Scientist: The target is aldoxime dehydratase from Pseudomonadota: MVRGHDNLTLIRSGQDWVEAGEEERALYFNEMLPPLQDGMDFLRDEGQALGCYSNRFVRNIDLDGNLLDIAYDIGHWRSLDKLERWAESHPTHLRIFTTFFRVIGGLSKLRLYHEVSVSDGSQQLFEYLNCHPQTGMLRDAVP

The starting binder is a nanobody, numbered sequentially along its chain: QVQLQESGGGLVQAGGSLRLSCAASGNTRGIRYMGWYRQAPGKEREFVAAINRAGITDYADSVKGRFTISRDNAKNTVYLQMNSLKPEDTAVYYCASWWPQYWGQGTQVTVSS

The two are predicted to dock like this:
């Protein structure tokens, strides 16, 4: 078991195009999604050096396994400060930001949101079973 | 909650200048991105300019060189300096924030020939 640390940050960033028409869907898939996917892949593969413990970009499915028109990113960060530094100035996020701002003025039904949670170490307990020592928060663990 | 309030709109002759302000109030500590959009009658809302907390800016091609976005982080206020105004710039100008997303109610800018 791994004890947590202060300022552990969880972020969930979502897109919901259930009610979007064809034009908004095209803006999402052709314009917004490519830089978003690139940024999420960067965090998944390279984010450890920036304080991103883990990052997963997922598409929701129904109980029958059919894709829903809802996607989100979920990530754990060492601290809110680390997340903010990436978001404010890193090229991968700046590309997402500038693209989204260019297209969101034409959107009315596409919904975008994020949730950020910061927790005290005393309220955290994590269990890793059969995991590589560099998995998630094991990288910073103190026995 | 965050509230965005635009000001500085009005009537101006072509070639003139206006400066729009957008003041954010409420729980503003987390606002990282702010910008301006505009919507002319019968047209879709379009991006004008954006600025992040670090001062990095982006502009629509139609306003580059004429409009300048800036911010005062201490006041949580973003400004849009609009120079060399054209009748095509006539629109309702909306302030917006991002991460989190909020919209202002808009301020009318009318450029007469």
């Amino acid at each position: 078991m791994v004890r947590g640390h202060d300022n552990l940050t969880l972020i969930r960033s979502g897109q919901d195009w259930v009610e979007a028409g064809e034009e908004e869907r095209a803006l999402y898939f052709n314009e917004m999604l490519p830089p978003l996917q690139d940024g999420m892949d960067f965090l998944r593969d390279e984010g450890q050096a920036l304080g991103c413990y883990s990052n997963r970009f997922v598409r929701n499915i129904d109980l029958d396994g059919n894709l829903l028109d809802i996607a989100y990113d979920i990530g754990h960060w060492r601290s809110l400060d680390k997340l903010e530094r990436w978001a404010e100035s890193h090229p991968t996020h700046l590309r997402i930001f500038t693209t989204f701002f260019r297209v969101i003025g034409g959107l009315s039904k596409l919904r975008l949101y994020h949730e950020v949670s910061v927790s005290d170490g005393s309220q955290q307990l994590f269990e890793y079973l059969n995991c590589h020592p560099q998995t998630g928060m094991l990288r910073d663990a103190v026995p | 909650q965050v509230q965005l309030q635009e000001s500085g709109g009005g009537l101006v002759q072509a070639g003139g200048s206006l400066r729009l302000s957008c003041a954010a109030s409420g729980n503003t500590r987390g606002i990282r991105y702010m910008g301006w959009y505009r919507q002319a009658p019968g047209k879709e809302r379009e991006f004008v300019a954006a600025i992040n907390r670090a001062g990095i800016t982006d502009y629509a091609d139609s306003v580059k060189g004429r409009f300048t976005i800036s911010r005062d982080n201490a006041k949580n206020t973003v400004y849009l300096q609009m120079n060399s105004l054209k009748p095509e710039d006539t629109a309702v100008y909306y302030c917006a924030s991002w991460w989190p997303q909020y919209w202002g109610q808009g301020t009318q800018v009318t450029v007469s020939s």

Colleague: All the structures and effects on binding here are model predictions, and none has been measured.

Scientist: We begin with R32->L in the binder's CDR1, where the arginine forms a salt bridge with target E84. What happens?

Colleague: It is predicted to strengthen binding and becomes the best design so far. The leucine only grazes target A87, but binder R53 takes over E84 and binder W99 reaches A87. The original bridge is probably dispensable because another arginine can supply it.

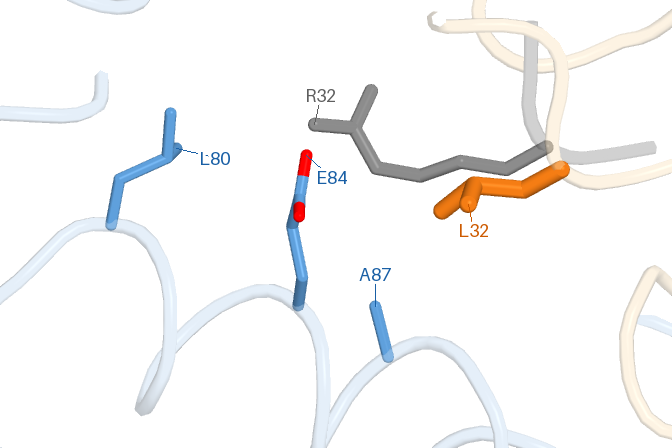
R32->L near target L80, E84 and A87, with the old side chain gray, the new one orange and target residues blue. Throughout, dashed lines are the polar contacts of just the one model drawn; the description keeps to bonds found in a majority of the models.

Scientist: Next come L32->V and, in CDR3, W99->T. The tryptophan rests against target I11, L83, A87 and H114.

Colleague: The pair is predicted to destabilize the complex severely, so we keep neither. No reliable binding arrangement emerges. Threonine probably cannot cover the surface that tryptophan does, though the valine may also contribute.

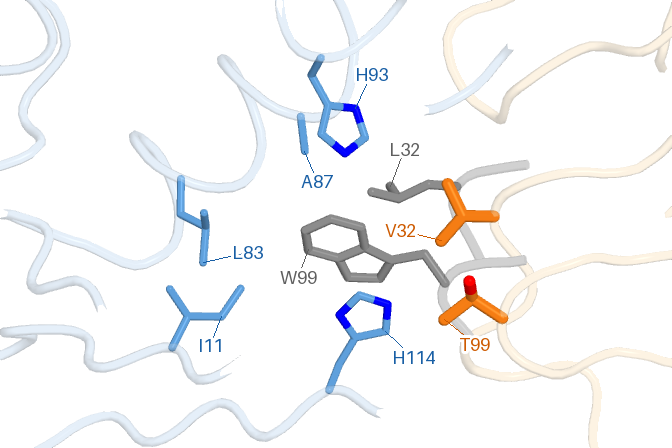
L32->V and W99->T near target I11, L83, A87 and H114.

Scientist: What about Y33->T in CDR1? The tyrosine hydrogen-bonds to target H93 and the A87 backbone, and lies against F97.

Colleague: Predicted binding is essentially unchanged, and Y33 stays. Threonine touches target F101, while binder Y37 gains backbone hydrogen bonds at R102, I104 and G105 on the target. These may offset the lost contacts.

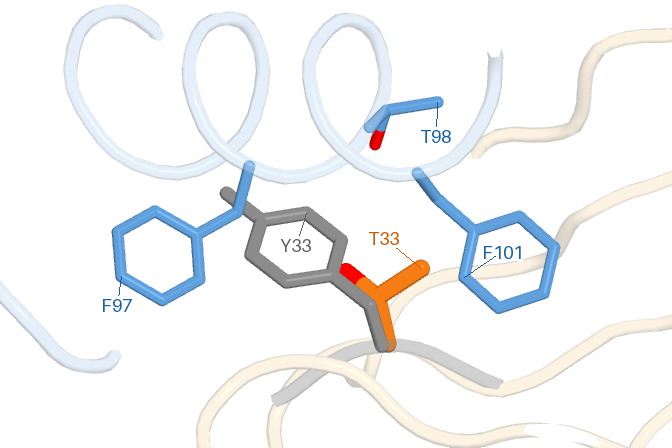
Y33->T near target F97, T98 and F101, with the old binder overlaid on the new pose.

Scientist: In CDR2, R53 forms salt bridges with target E84 and E88. How does R53->H fare?

Colleague: That variant is predicted to bind worse, so R53 remains. Its placement on the target is uncertain. Histidine is shorter and mostly uncharged, which likely makes it a poor partner for these glutamates.

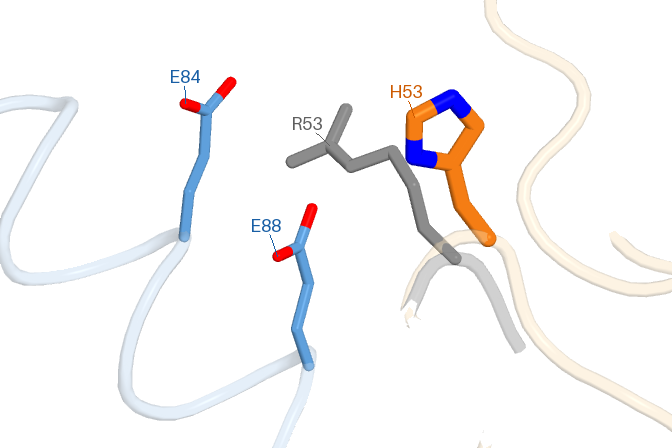
R53->H near target E84 and E88.

Scientist: Now R29->F in CDR1 with W98->G in CDR3. R29 has no lasting contact, while W98 lies against target F100, F101, I104 and L112.

Colleague: Together they are predicted to stabilize the complex, and both carry forward. F29 settles against target I11, L83, A87 and H114, and G98 just brushes F101. Binder W99 leaves I11 and A87 and picks up target L112. The aromatic rings seem to share the hydrophobic surface more favorably, but neither substitution can be credited separately.

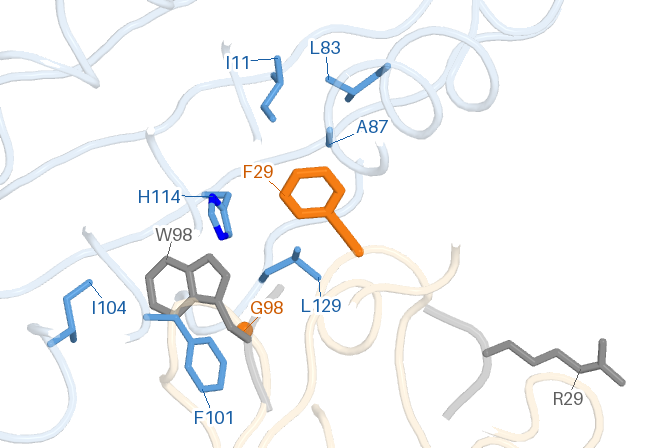
R29->F and W98->G near target I11, L83, A87, F101, I104 and H114.

Scientist: Suppose F29->Y alters that ring, while D58->A changes the CDR2 residue that forms a salt bridge with target R102.

Colleague: This is predicted to weaken binding greatly, and both are discarded. The model finds no convincing complex. Burying a hydroxyl among nonpolar residues could be costly, as could losing the bridge, and this step cannot distinguish them.

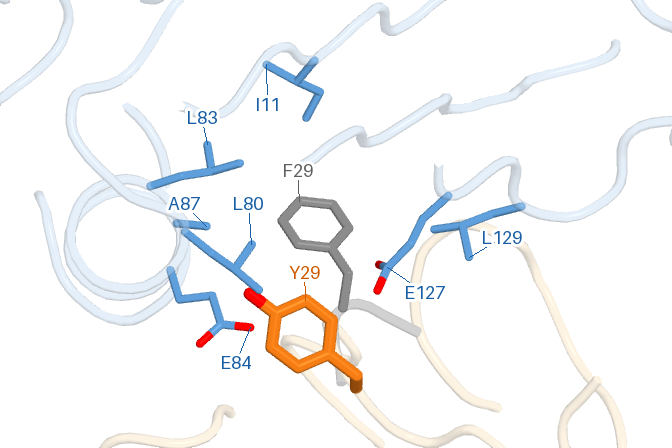
F29->Y near target I11, L83 and A87, with the variant overlaid on the earlier pose.

Scientist: And G35->E with W99->I? G35, in CDR1, skims target F101, and W99 now contacts F100, L112 and H114.

Colleague: The result is predicted to bind far worse, leaving the best design so far unchanged. There is no dependable pose to inspect. Glutamate may put a charge against a nonpolar ring, and isoleucine lacks tryptophan's broad face, so either could be responsible.

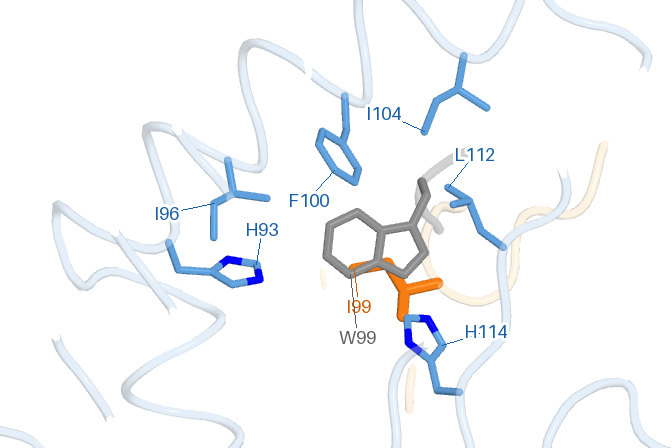
W99->I near target F100, L112 and H114, with the variant overlaid on the earlier pose.

Scientist: Then A50->G in CDR2 with G98->R. The alanine sits against target F101, which the glycine touches lightly.

Colleague: Those substitutions are predicted to destabilize the complex sharply and are dropped. The binder has no well-defined placement. Arginine may bring an unpaired charge onto hydrophobic surface, while glycine at 50 removes a methyl group from it. Their effects cannot be separated.

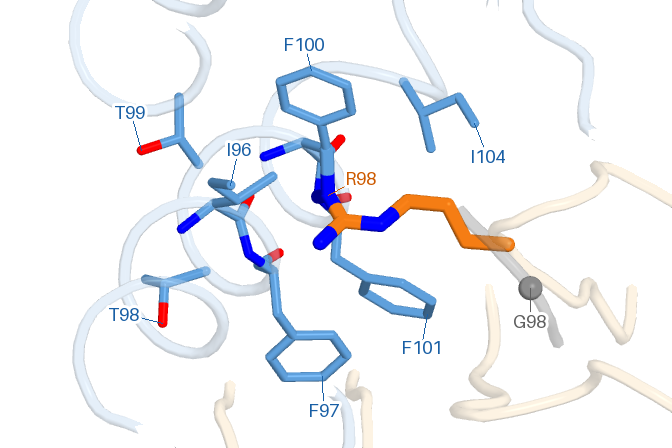
G98->R near target F97, F100, F101 and I104.

Scientist: What does G35->Y do by itself, given the glycine's light contact with target F101?

Colleague: It makes little difference to predicted binding, so G35 stays. Tyrosine lies against F101, and binder T28 and F29 gain hydrogen bonds to target E84, but binder Y37 loses its bonds to R102 and G105. There is apparently room for a ring, with gains and losses balancing.

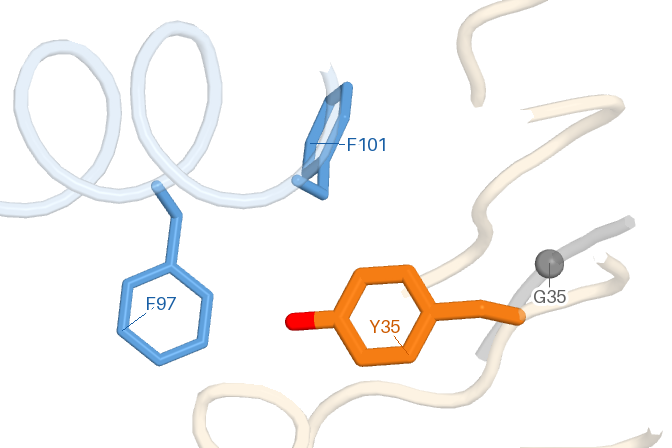
G35->Y near target F97 and F101.

Scientist: In CDR2, N52 hydrogen-bonds to the backbone of target E88. What follows from N52->W?

Colleague: Tryptophan is predicted to weaken binding drastically, and we retain N52. No trustworthy pose is found. The bulky ring probably cannot reproduce the small amide's hydrogen bond and may crowd the target's helices.

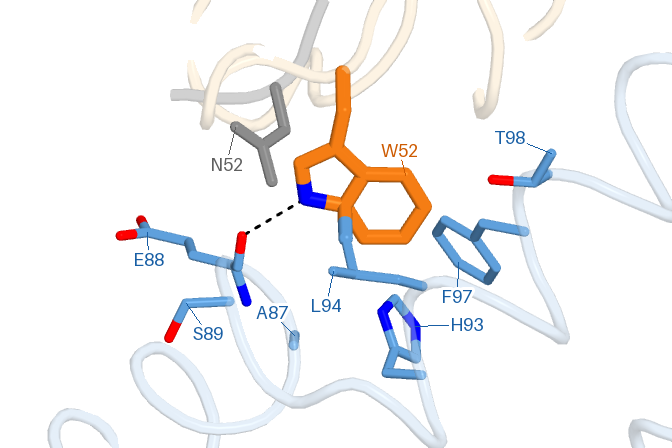
N52->W near target A87, E88, L94 and F97.

Scientist: Back in CDR3, Q101 makes only glancing contact with target H114. How about Q101->V?

Colleague: This one is predicted to bind better and becomes the best design so far. Valine nestles against target F100 and I104, and binder Y33, Y37 and N52 gain packing contacts. A compact side chain may fit this nonpolar patch more easily than a long, polar glutamine.

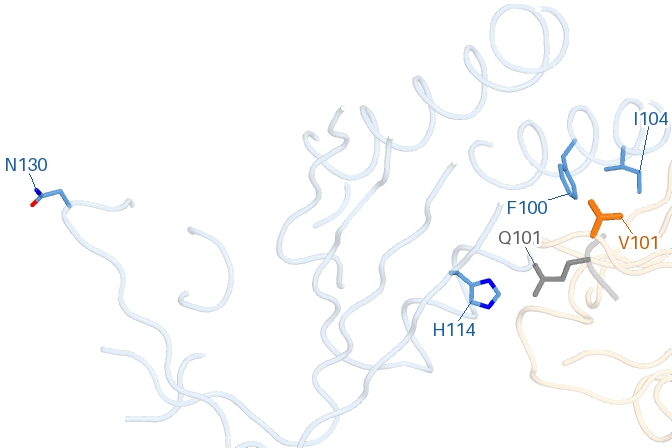
Q101->V near target F100, I104 and H114.

Scientist: The next step is T28->I in CDR1, where threonine has no persistent contact with the target.

Colleague: The complex is predicted to be about as stable as before, so it is not adopted. Isoleucine finds no steady partner either. A few contacts elsewhere fade, apparently at little cost.

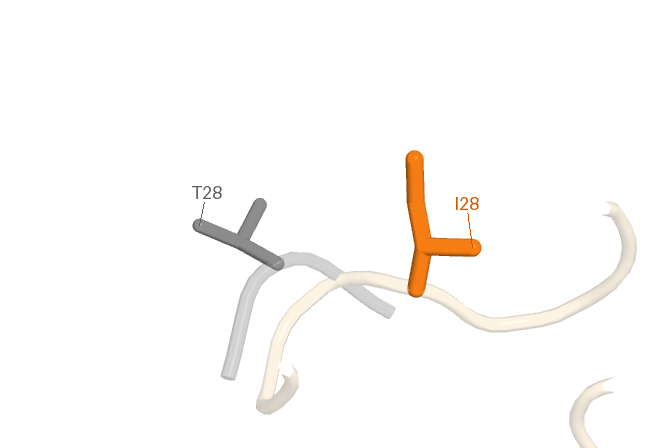
T28->I, with the old binder overlaid on the new pose and no target residue close enough to draw.

Scientist: What if T28->I comes with G30->I? That CDR1 glycine also lacks a steady contact.

Colleague: The combination is predicted to strengthen binding, and we carry both forward. I30 lies against H114 and V116 on a target strand, while I28 still has no lasting contact. Binder F29 gives up H114, and W99 gains target S13. Since T28->I alone changes little, the gain probably comes from I30 covering that strand.

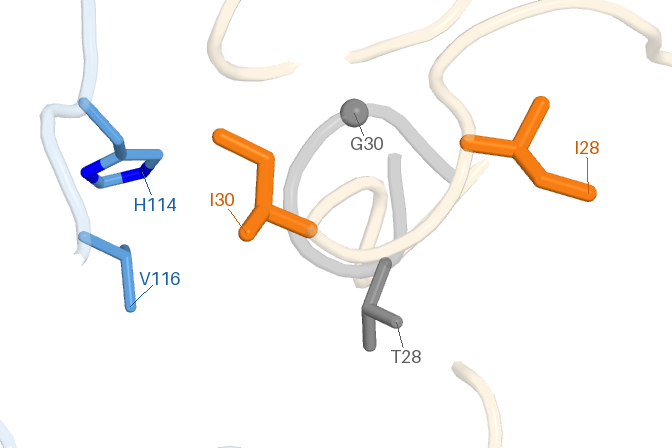
T28->I and G30->I with target H114 and V116, the old binder overlaid on the new pose.

Scientist: Now N52->I. The asparagine still bonds to the target's E88 backbone and also touches F97.

Colleague: It is predicted to destabilize the complex, so N52 stays. Isoleucine contacts E88 and F97, but its side chain cannot form the hydrogen bond. Together with the tryptophan result, this suggests the position needs a small polar group.

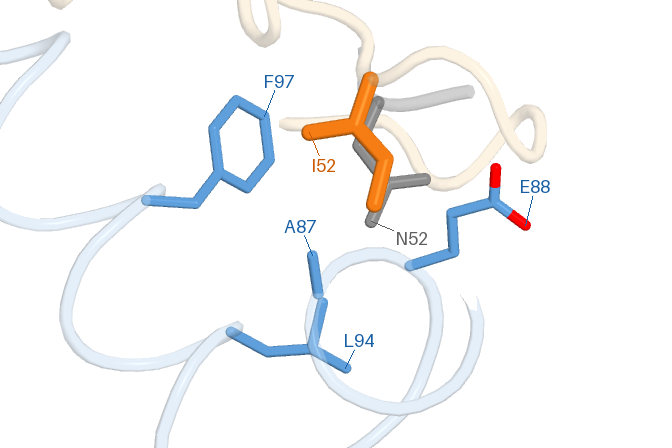
N52->I near target E88 and F97.

Scientist: P100 in CDR3 just brushes target L112 and H114. What comes of P100->M?

Colleague: The methionine variant is predicted to bind worse and is set aside. It rests on H114, but binder W99 loses target S13 and Q15, and binder R53 loses its bridge to E84. The new contact may come at the price of shifting its neighbors.

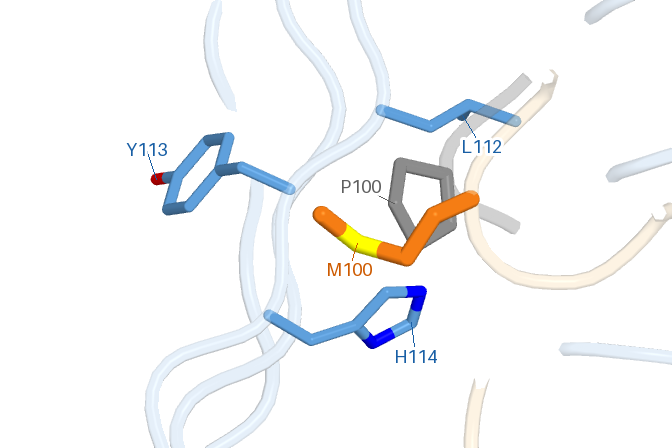
P100->M near target L112, Y113 and H114.

Scientist: And A96->D, at the base of CDR3, where alanine sits against target F101?

Colleague: That is predicted to weaken binding substantially, so we keep A96. Aspartate still touches F101, probably burying a charge with nothing to compensate for it. The binder also loses its contacts from N52 to target F97, R53 to E84 and W99 to Q15.

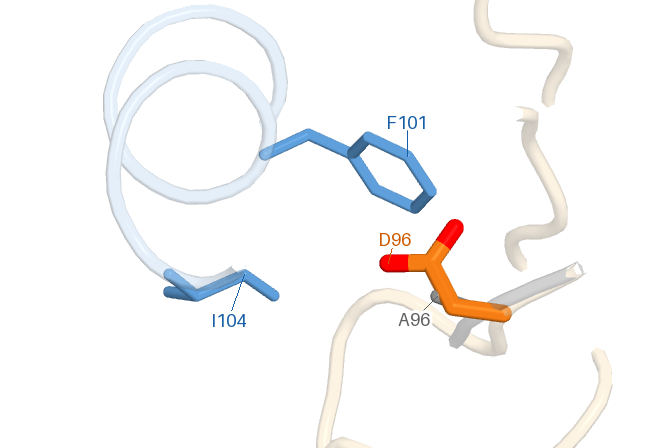
A96->D near target F101 and I104.

Scientist: How does P100->D do, again replacing the proline that grazes target L112 and H114?

Colleague: Predicted binding hardly moves, and P100 is retained. Aspartate touches target Y113 and hydrogen-bonds to the backbone and side chain of H114, while binder W99 trades S13 and Q15 for I11 and H93. Unlike at 96, the charge finds polar partners, which may explain why it is tolerated.

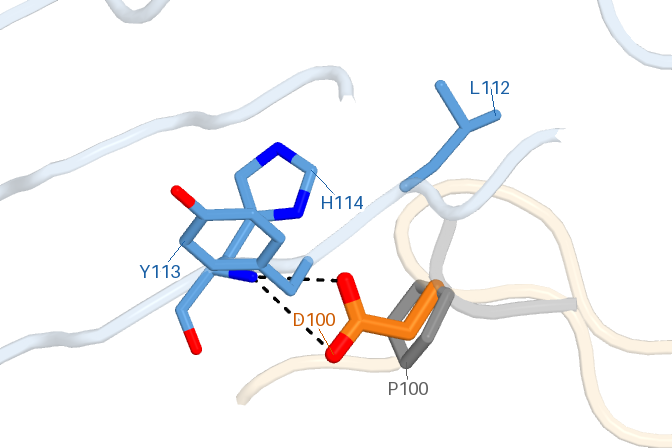
P100->D near target L112, Y113 and H114.

Scientist: What about V101->S, with the valine currently against target I104?

Colleague: No real change in binding is predicted, so V101 stays. Serine only skims I104, and binder Y37 loses its hydrogen bond to that residue's backbone. The earlier gain over glutamine may therefore owe more to compactness than to hydrophobicity.

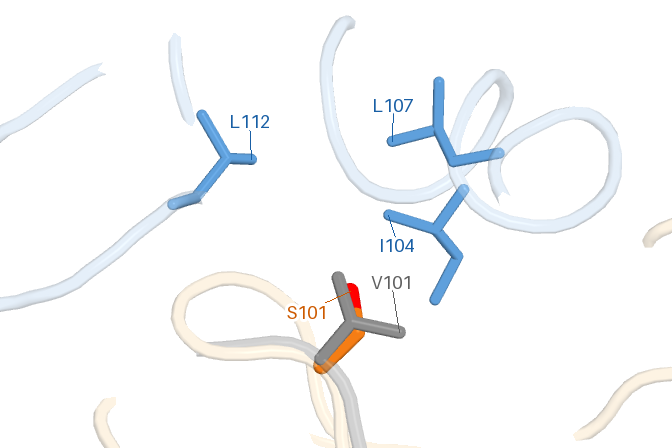
V101->S near target I104, L107 and L112.

Scientist: Which design is best overall?

Colleague: The one carrying T28->I, R29->F, G30->I, R32->L, W98->G and Q101->V. It is predicted to bind far better than the starting nanobody, and its modelled interface is well defined.

Its sequence is: QVQLQESGGGLVQAGGSLRLSCAASGNIFIILYMGWYRQAPGKEREFVAAINRAGITDYADSVKGRFTISRDNAKNTVYLQMNSLKPEDTAVYYCASGWPVYWGQGTQVTVSS

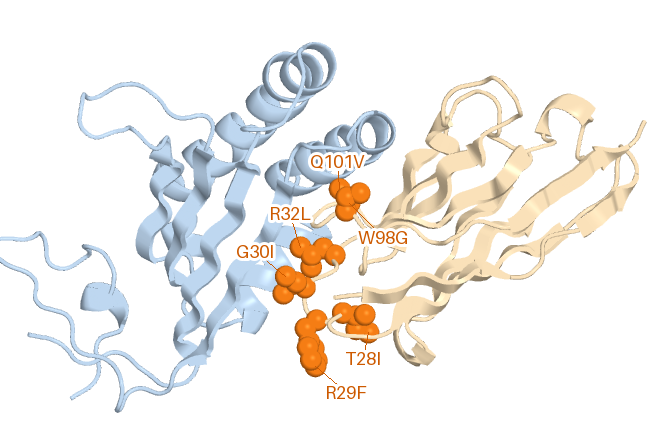
The final complex, with the target pale blue, the binder pale orange and side chains that differ from the start as orange spheres.

Scientist: So what does this target want from a binder?

Colleague: The predictions favor nonpolar cover over the helical face bearing target F97, F101 and I104. Binder Y33, F47, A50 and A96 surround F101, while framework Y37 hydrogen-bonds to the nearby target backbone and W103 meets I104 and G105. Binder 33 tolerates threonine, 35 has room for tyrosine, and 101 does well with a compact side chain.

On the adjoining strands, they favor a broad aromatic at binder 99, spanning target S13, Q15 and L112 through H114, and a hydrophobic residue at 30 against H114 and V116. Phenylalanine at 29 and glycine at 98 are supported only as a pair.

The favored polar anchors are binder R53 for target E84 and E88, and the small amide of N52 for the E88 backbone. Binder D58 also pairs with target R102, although it is never changed alone.

The predictions argue against an acid at binder 96, hydrophobic replacements at 52, histidine at 53 and methionine at 100. Replacing W99, or adding charge at 35 or 98, also looks risky, though those changes appear only alongside other substitutions.